Computed effects of sequential mutations in a nanobody directed at a Chloroflexota core-binding domain

The target was the core-binding (CB) domain-containing protein from Chloroflexota, possibly one domain of a longer protein.

Target sequence: MTTSEDDAIYEARALLGEYEQFLSGKAQGTMDAYLRTVRHLIGWVAQRIGNERQFQPAQLTQVTVELYLVHLEQEGLSLNHRARVKSTISNFANFLIEEKGLLQRNPTRGINLPPVPQIASGELSEDSCGSTGGMAPCWL

Starting nanobody sequence, numbered sequentially along the chain: QVQLVESGGALVQPGGSLRLSCAASGFTVFFYDMRWYRQAPGKEREWVAGMDSSNDRTSYEDSVKGRFTISRDDARNTVYLQMNSLKPEDTAVYYCNVGLYKDYWGQGTQVTVSS

The predicted pose of the binder on its target:
Amino acid sequence: MTTSEDDAIYEARALLGEYEQFLSGKAQGTMDAYLRTVRHLIGWVAQRIGNERQFQPAQLTQVTVELYLVHLEQEGLSLNHRARVKSTISNFANFLIEEKGLLQRNPTRGINLPPVPQIASGELSEDSCGSTGGMAPCWL
Amino acid sequence: QVQLVESGGALVQPGGSLRLSCAASGFTVFFYDMRWYRQAPGKEREWVAGMDSSNDRTSYEDSVKGRFTISRDDARNTVYLQMNSLKPEDTAVYYCNVGLYKDYWGQGTQVTVSS
């Protein structure tokens, strides 16, 4: 009855629940943003060719994170947003290393993004509504 | 390739019910924000319901709250909108939307509530 995709979802749900506990003490908006980013990362990694729709923490290599950040750039995400994503991935990697023992090195340490321009940063707030006109919950 | 395919739209009498389906491919719905929008003739597309990927919390536009329910079947990679107590004002094309790094849309399914 259970498929490998069902097993991967159960494992991802459990891991995300533990990561949420690790984030306790942060503001709710920050926790939501971190969880959303990590959930998207896990989904993207699981769907790469050869991963059989499974996420394993050991797959978070420097190369994998670099490819993910390139993917985000190709999808049009700003440099500031990609920098925040890299920081979130670093936080998640530390959770995997320190709390779970499921990863041995932080994969973000060798990754350099272009310098962030000095411009107003308020436009990168917790809400980013593309096509909705403002009545709906936003994400990003 | 990200694709969303809505189905289940129909002509129904006021007070009736419908369940819309959004079959997704190219991504796993569990990991992403999933939403329903609708567009009545001559009006702008408006948000109806959403399911937040961070905590699976659901939310609804005020006029549908209590009547519509968004849900997800992870095994089928499908999102549903259960619509109860339908009103003529609910007549619209309904669109499924995935909250990736930008919005992706299905082609829509027509719901018509008329006596």

All structures and all effects on binding described here were computed with a model; none was measured.

The first trial combined Gly26Ser + Phe30Gln, both in the first CDR loop, and the pair was predicted to be harmful. In the parent sequence, Gly26 made only slight contact with the target's Gln47. Phe30 did much more: its ring lay against the target's Ile9, Arg13, Leu16 and Arg39, and its backbone hydrogen-bonded to Arg39. With both mutations, neither residue was placed reliably. Glutamine is polar and lacks the aromatic ring, which may have suited this partly greasy patch poorly, but the two changes were not separated. The parent sequence was kept.

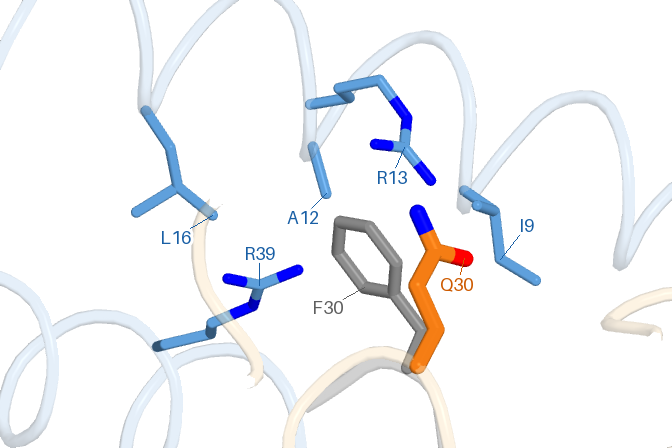
Close-up of Phe30Gln laid onto the parent pose, with the old side chain in gray, the new one in orange and target residues Ile9, Ala12, Arg13, Leu16 and Arg39 in blue. Throughout, dashed lines are the polar contacts of just the one model drawn; only those that persist from model to model count as bonds in the text.

The second trial made Ser53Gly in the second CDR loop, a mutation predicted to be harmless, with little change either way. Ser53 had offered a backbone hydrogen bond to the target's Arg39; Gly53 kept only a slight contact there. Nearby, the binder's Phe30 gained contact with the target's Ala12, and Ser54 gained contact with Arg39. These small gains may have offset the loss. The parent sequence was again retained, with Ser53 in place.

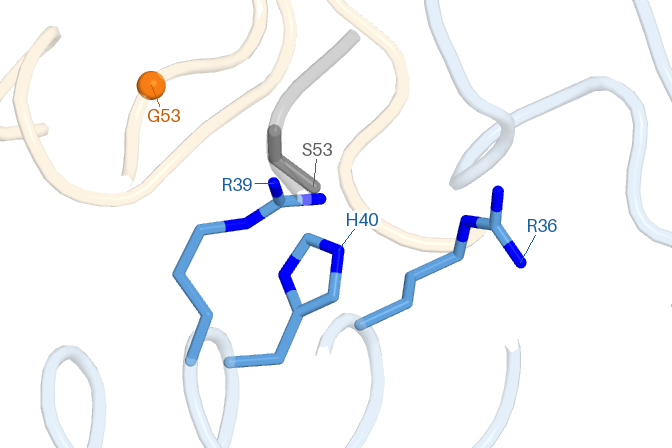
Close-up of Ser53Gly with target residues Arg36, Arg39 and His40.

In the third trial, Ser54Ala, one position further along the same loop, was predicted to be helpful. Ser54 had rested against the target's Asp32, and Ala54 touched both Asp32 and Arg36. The serine hydroxyl had made no recorded hydrogen bond, so replacing it with a small nonpolar group probably cost little. Ala54 was carried forward in the parent sequence.

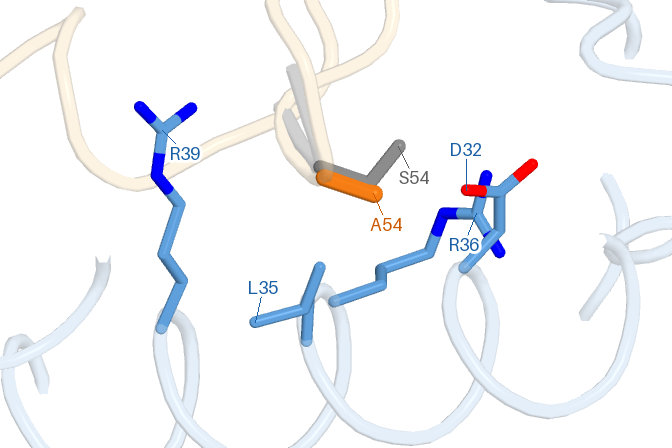
Close-up of Ser54Ala with target residues Asp32, Leu35, Arg36 and Arg39.

The fourth trial returned to that position with Ala54Glu, which was predicted to be strongly harmful. Ala54 had sat against the target's Asp32 and Arg36, whereas Glu54 had no dependable placement. Although Arg36 could in principle attract a glutamate, the negative charge of Asp32 would repel it, a likely contributor to the poor result. Ala54 stayed.

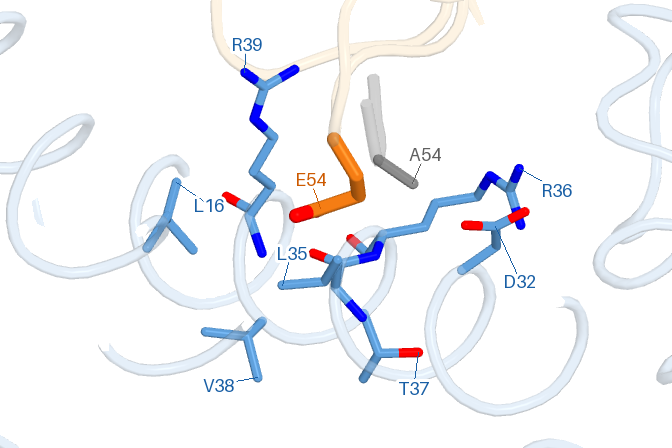
Close-up of Ala54Glu laid onto the parent pose, with target residues Leu16, Asp32, Leu35, Arg36, Thr37, Val38 and Arg39.

The fifth trial joined Phe31Leu in the first CDR loop to Gly50Phe in the second. Together they were predicted to be strongly harmful. Phe31 had packed against the target's Ala12, Arg39, Ile42 and Gly43, while Gly50 had no steady contact with the target. The model could not settle either new side chain. Leucine is nonpolar but smaller than phenylalanine and not aromatic, and Phe50 added a large ring where there had been no side chain; either could have done the damage. The parent sequence was unchanged.

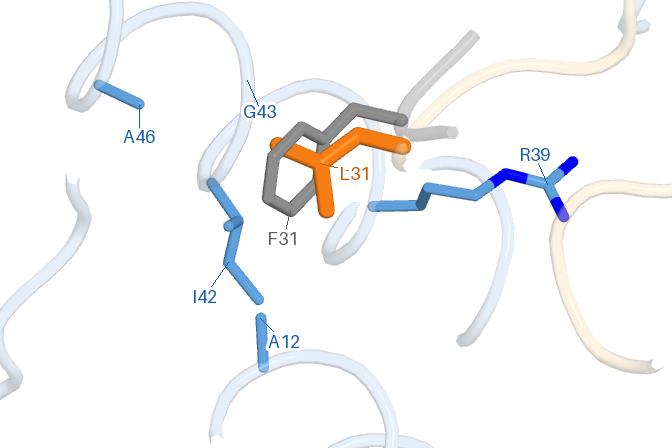
Close-up of Phe31Leu with target residues Ala12, Arg39, Ile42, Gly43 and Ala46.

Ser53Trp was the sixth trial, and it too was predicted to be strongly harmful. The backbone hydrogen bond from Ser53 to the target's Arg39 was no longer reliably seen, and Trp53 found no trustworthy position. The earlier glycine at this position had been tolerated, so the sheer bulk of tryptophan is a reasonable suspect. Ser53 remained in the parent sequence.

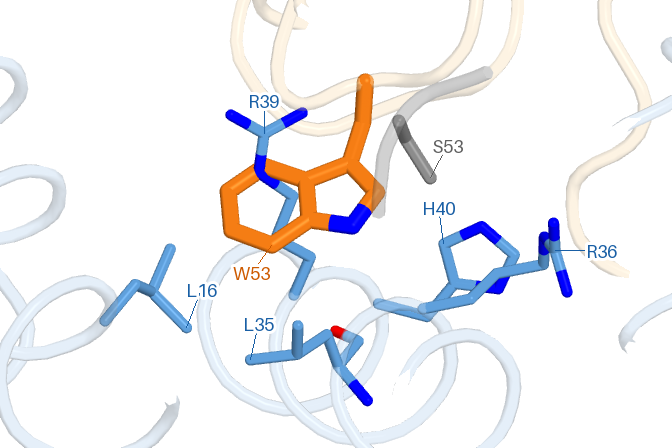
Close-up of Ser53Trp laid onto the parent pose, with target residues Leu16, Leu35, Arg36, Arg39 and His40.

The seventh trial tested Ala54Phe, predicted to be harmful, though less severely than Ala54Glu. Here the new side chain did gain contacts: where Ala54 had met the target's Asp32 and Arg36, Phe54 lay against Glu20, Asp32, Leu35 and Arg36. More contact therefore did not mean a better prediction. Three of those four neighbors are charged, perhaps a poor setting for a large nonpolar ring. Ala54 was retained.

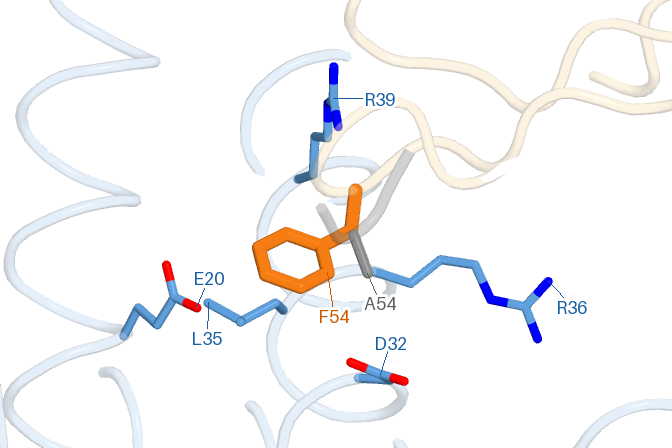
Close-up of Ala54Phe with target residues Glu20, Asp32, Leu35, Arg36 and Arg39.

The eighth trial paired Phe31Thr in the first CDR loop with Tyr101Val in the third, and the combination was predicted to be strongly harmful. Phe31 had covered the target's Ala12, Arg39, Ile42 and Gly43; Tyr101 had packed against His71 and Glu75. Neither replacement was confidently placed. Both mutations removed an aromatic ring in favor of a smaller side chain, which may have left the contact surface thinner, but their separate effects are unknown. Neither was kept.

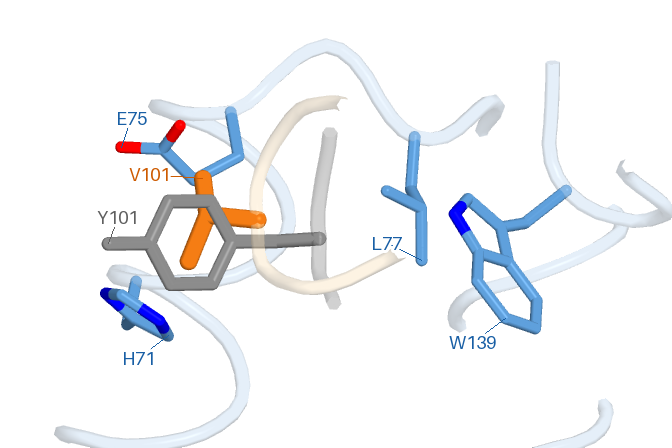
Close-up of Tyr101Val laid onto the parent pose, with target residues His71, Glu75, Leu77 and Trp139.

The ninth trial, Asp33Ser in the first CDR loop, was predicted to be helpful. This is surprising from the contacts alone, because Asp33 had formed a salt bridge with the target's Arg36 and Ser33 made only slight contact with it. One possible reason is that the binder's Asp52 could also pair with Arg36, making the second acid dispensable. Ser33 joined Ala54 in the parent sequence.

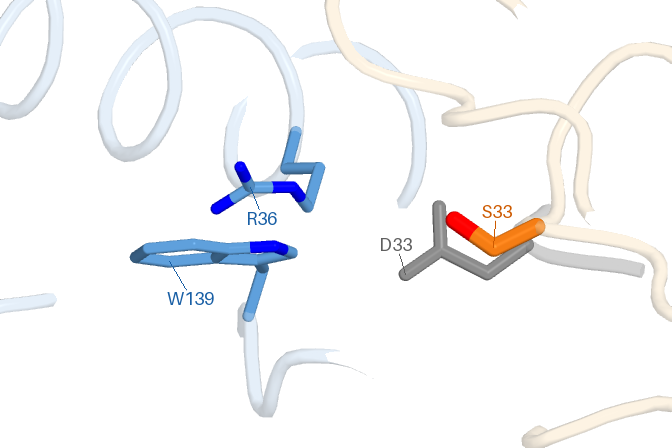
Close-up of Asp33Ser with target residues Arg36 and Trp139.

In the tenth trial, Ser53Ala + Ala54Val changed two neighbors in the second CDR loop and was predicted to be strongly harmful. Locally, little seemed lost: Ala53 kept the backbone hydrogen bond to the target's Arg39 and also packed on it, while Val54 touched Asp32, Leu35 and Arg36. Yet the binder shifted on the target, and Phe31 lost its contact with Arg39. The close approach of the binder's Asp52 to the like-charged Asp32 also disappeared, which should have been a relief. The contacts do not account for so large a penalty, nor show which mutation was responsible. The parent sequence stood.

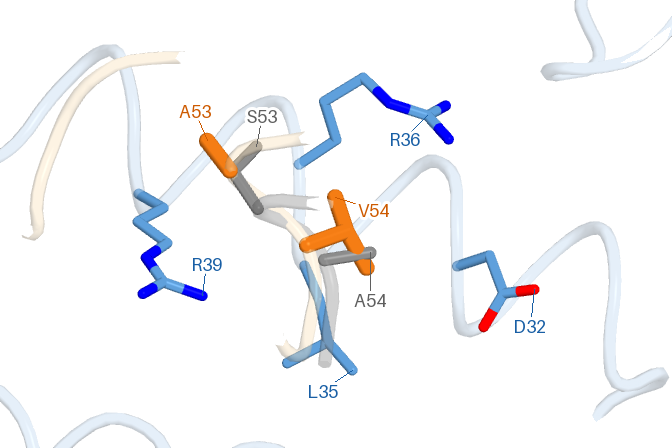
Close-up of Ser53Ala + Ala54Val with target residues Asp32, Leu35, Arg36 and Arg39.

The eleventh trial repeated Ala54Phe, now in the parent sequence carrying Ser33, and the mutation was predicted to be strongly harmful. Ala54 had again rested on the target's Asp32 and Arg36, but this time Phe54 had no reliable placement at all. A bulky ring was thus unfavorable in both backgrounds, consistent with limited tolerance for size here. Ala54 was kept once more.

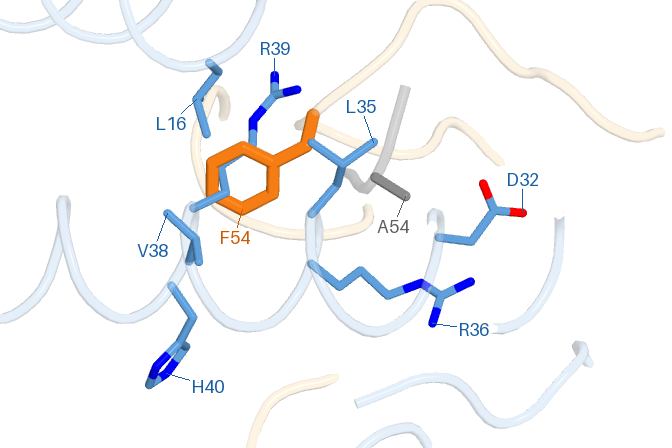
Close-up of Ala54Phe laid onto the parent pose, with target residues Leu16, Asp32, Leu35, Arg36, Val38, Arg39 and His40.

The twelfth trial combined Ser53Gly + Ala54Phe, and the pair was predicted to be strongly harmful. The binder moved. Gly53 only grazed the target's Arg39, while Phe54 packed on Ala12, Leu16, Arg39 and Ile42 and made a backbone hydrogen bond to Arg13. Elsewhere, the binder's Phe31 reached Ala46, Tyr32 hydrogen-bonded to Gln47, and Trp47 formed a backbone-to-backbone hydrogen bond with Gly134. In exchange, Phe30 lost its packing on Leu16 and Arg39 and its backbone hydrogen bond to Arg39. Phe54 may have competed with Phe30 for the same nonpolar surface. The parent sequence did not change.

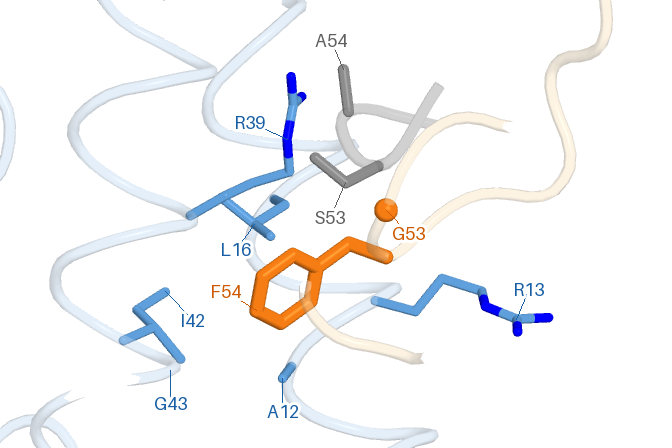
Close-up of Ser53Gly + Ala54Phe, with the parent binder laid onto the new pose and target residues Ala12, Arg13, Leu16, Arg39, Ile42 and Gly43.

Asp52Trp, also in the second CDR loop, formed the thirteenth trial and was predicted to be strongly harmful. Asp52 had made a salt bridge with the target's Arg36 and packed on Trp139, despite lying near the like-charged Asp32. Trp52 had no dependable position. Tryptophan cannot replace the negative charge that paired with Arg36, and this loss probably mattered. Asp52 was retained.

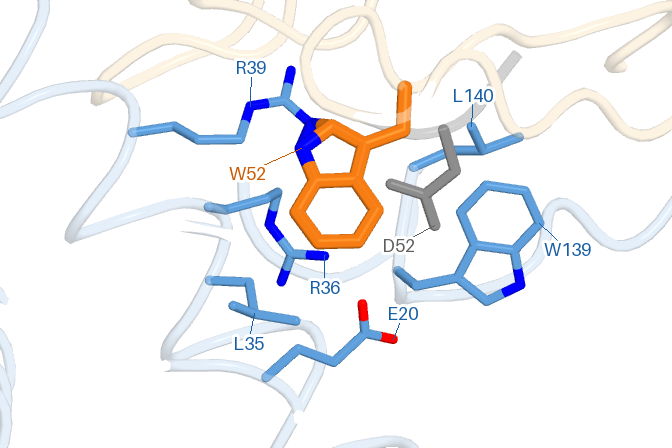
Close-up of Asp52Trp with target residues Glu20, Leu35, Arg36, Arg39, Trp139 and Leu140.

For the fourteenth trial, Phe30Trp exchanged one aromatic residue for a larger one, and it was predicted to be strongly harmful. Phe30 had contacted the target's Ile9, Arg13, Leu16 and Arg39; Trp30 instead packed on Arg13 and Arg53 as the binder shifted. Phe31 gained contact with Arg13 and a backbone hydrogen bond to Arg39, and Tyr32 gained contact with Arg39. However, Asp52 lost its salt bridge with Arg36 along with its proximity to Asp32, and Ser53 lost its backbone hydrogen bond to Arg39. The larger ring may simply not have fitted. Phe30 remained.

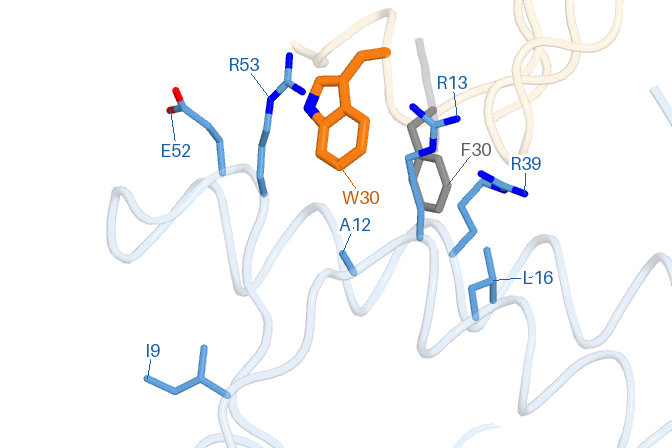
Close-up of Phe30Trp with target residues Ile9, Ala12, Arg13, Leu16, Arg39, Glu52 and Arg53.

The fifteenth trial joined Met34Val in the first CDR loop to Leu100Ile in the third, and together they were predicted to be strongly helpful. Residue 34 had no steady contact with the target before or after. Leu100 had only brushed Ser131 and Leu140, whereas Ile100 packed on Arg36 and His40. Next to it, the binder's Tyr101 gained a hydrogen bond to Thr37 and contact with His81, while Lys102 took over contact with Glu75 from Tyr101. The better-engaged third loop may explain the gain, but the mutations were never tested apart. Both entered the parent sequence.

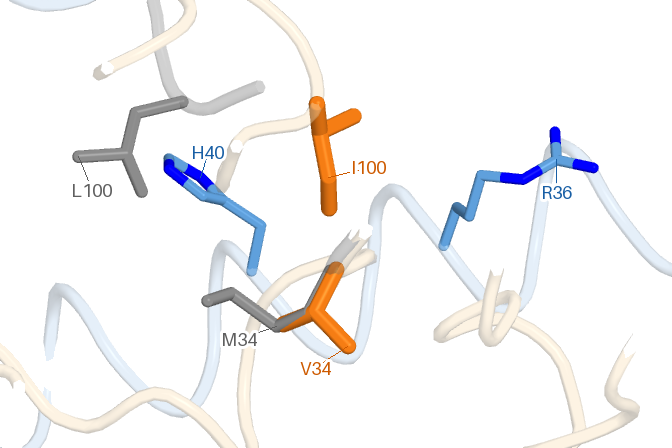
Close-up of Met34Val + Leu100Ile, with the parent binder laid onto the new pose and target residues Arg36 and His40.

The sixteenth trial combined Phe31Leu with Tyr104Trp in the third CDR loop, a pair predicted to be strongly harmful. Leu31 kept contact with the target's Ile42 and Gly43 but lost Ala12 and Arg39, consistent with its smaller size. Residue 104 merely shifted from a slight touch on Glu75 to one on Gln47. The binder moved, Ser53 no longer packed on Arg39, and Tyr101 lost its hydrogen bond to Thr37; Asp52 also moved away from Asp32. The share of each mutation is unresolved, and neither was adopted.

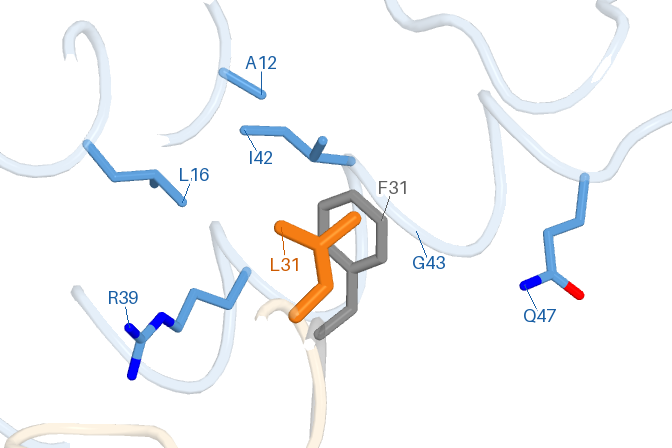
Close-up of Phe31Leu with target residues Ala12, Leu16, Arg39, Ile42, Gly43 and Gln47.

The best design overall was therefore the parent sequence from the fifteenth trial, carrying Asp33Ser + Met34Val + Ser54Ala + Leu100Ile. It was predicted to bind far better than the starting nanobody.

Final sequence: QVQLVESGGALVQPGGSLRLSCAASGFTVFFYSVRWYRQAPGKEREWVAGMDSANDRTSYEDSVKGRFTISRDDARNTVYLQMNSLKPEDTAVYYCNVGIYKDYWGQGTQVTVSS

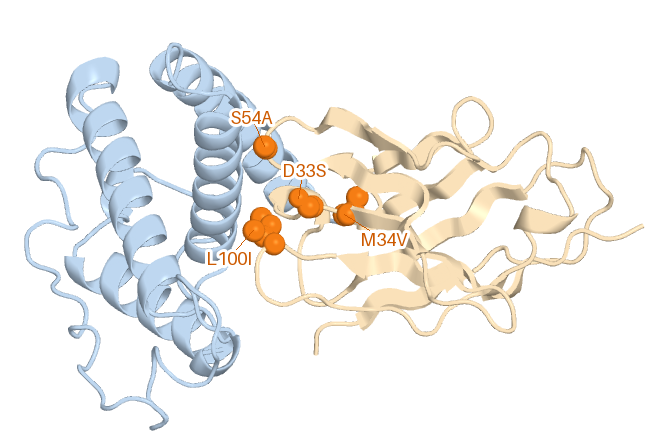
The whole final complex, with the target in pale blue, the binder in pale orange and the side chains that differ from the start as orange spheres.

Taken together, the predictions favor a binder that presents aromatic residues to the target's helices, supported by a few well-placed acids. Phe30 should stay phenylalanine, covering Ile9, Arg13, Leu16 and Arg39: tryptophan was unfavorable alone, and glutamine was unfavorable alongside another mutation. Phe31 also appears valuable against Ala12, Arg39, Ile42 and Gly43, although its replacements by leucine and threonine were tested only in pairs. In the second CDR loop, Asp52 supplies a negative charge for Arg36, and tryptophan was a poor substitute. Position 53 tolerated glycine in an early background but not tryptophan, so a small residue is the safer choice. Position 54 favors alanine; glutamate and phenylalanine were both unfavorable, and valine failed in a pair. At position 33, serine was preferred to aspartate despite the lost salt bridge. In the third loop, Ile100 against Arg36 and His40 and Tyr101 near Thr37 and His81 accompanied the largest gain, with credit shared uncertainly with Val34. The salt bridges from Asp56 to Arg39 and from Asp74 to Arg13 were present in the final model but never tested by mutation. What the predictions advise against is bulk at positions 53 and 54, added negative charge beside Asp32, and any assumption that more contacts bring a better result.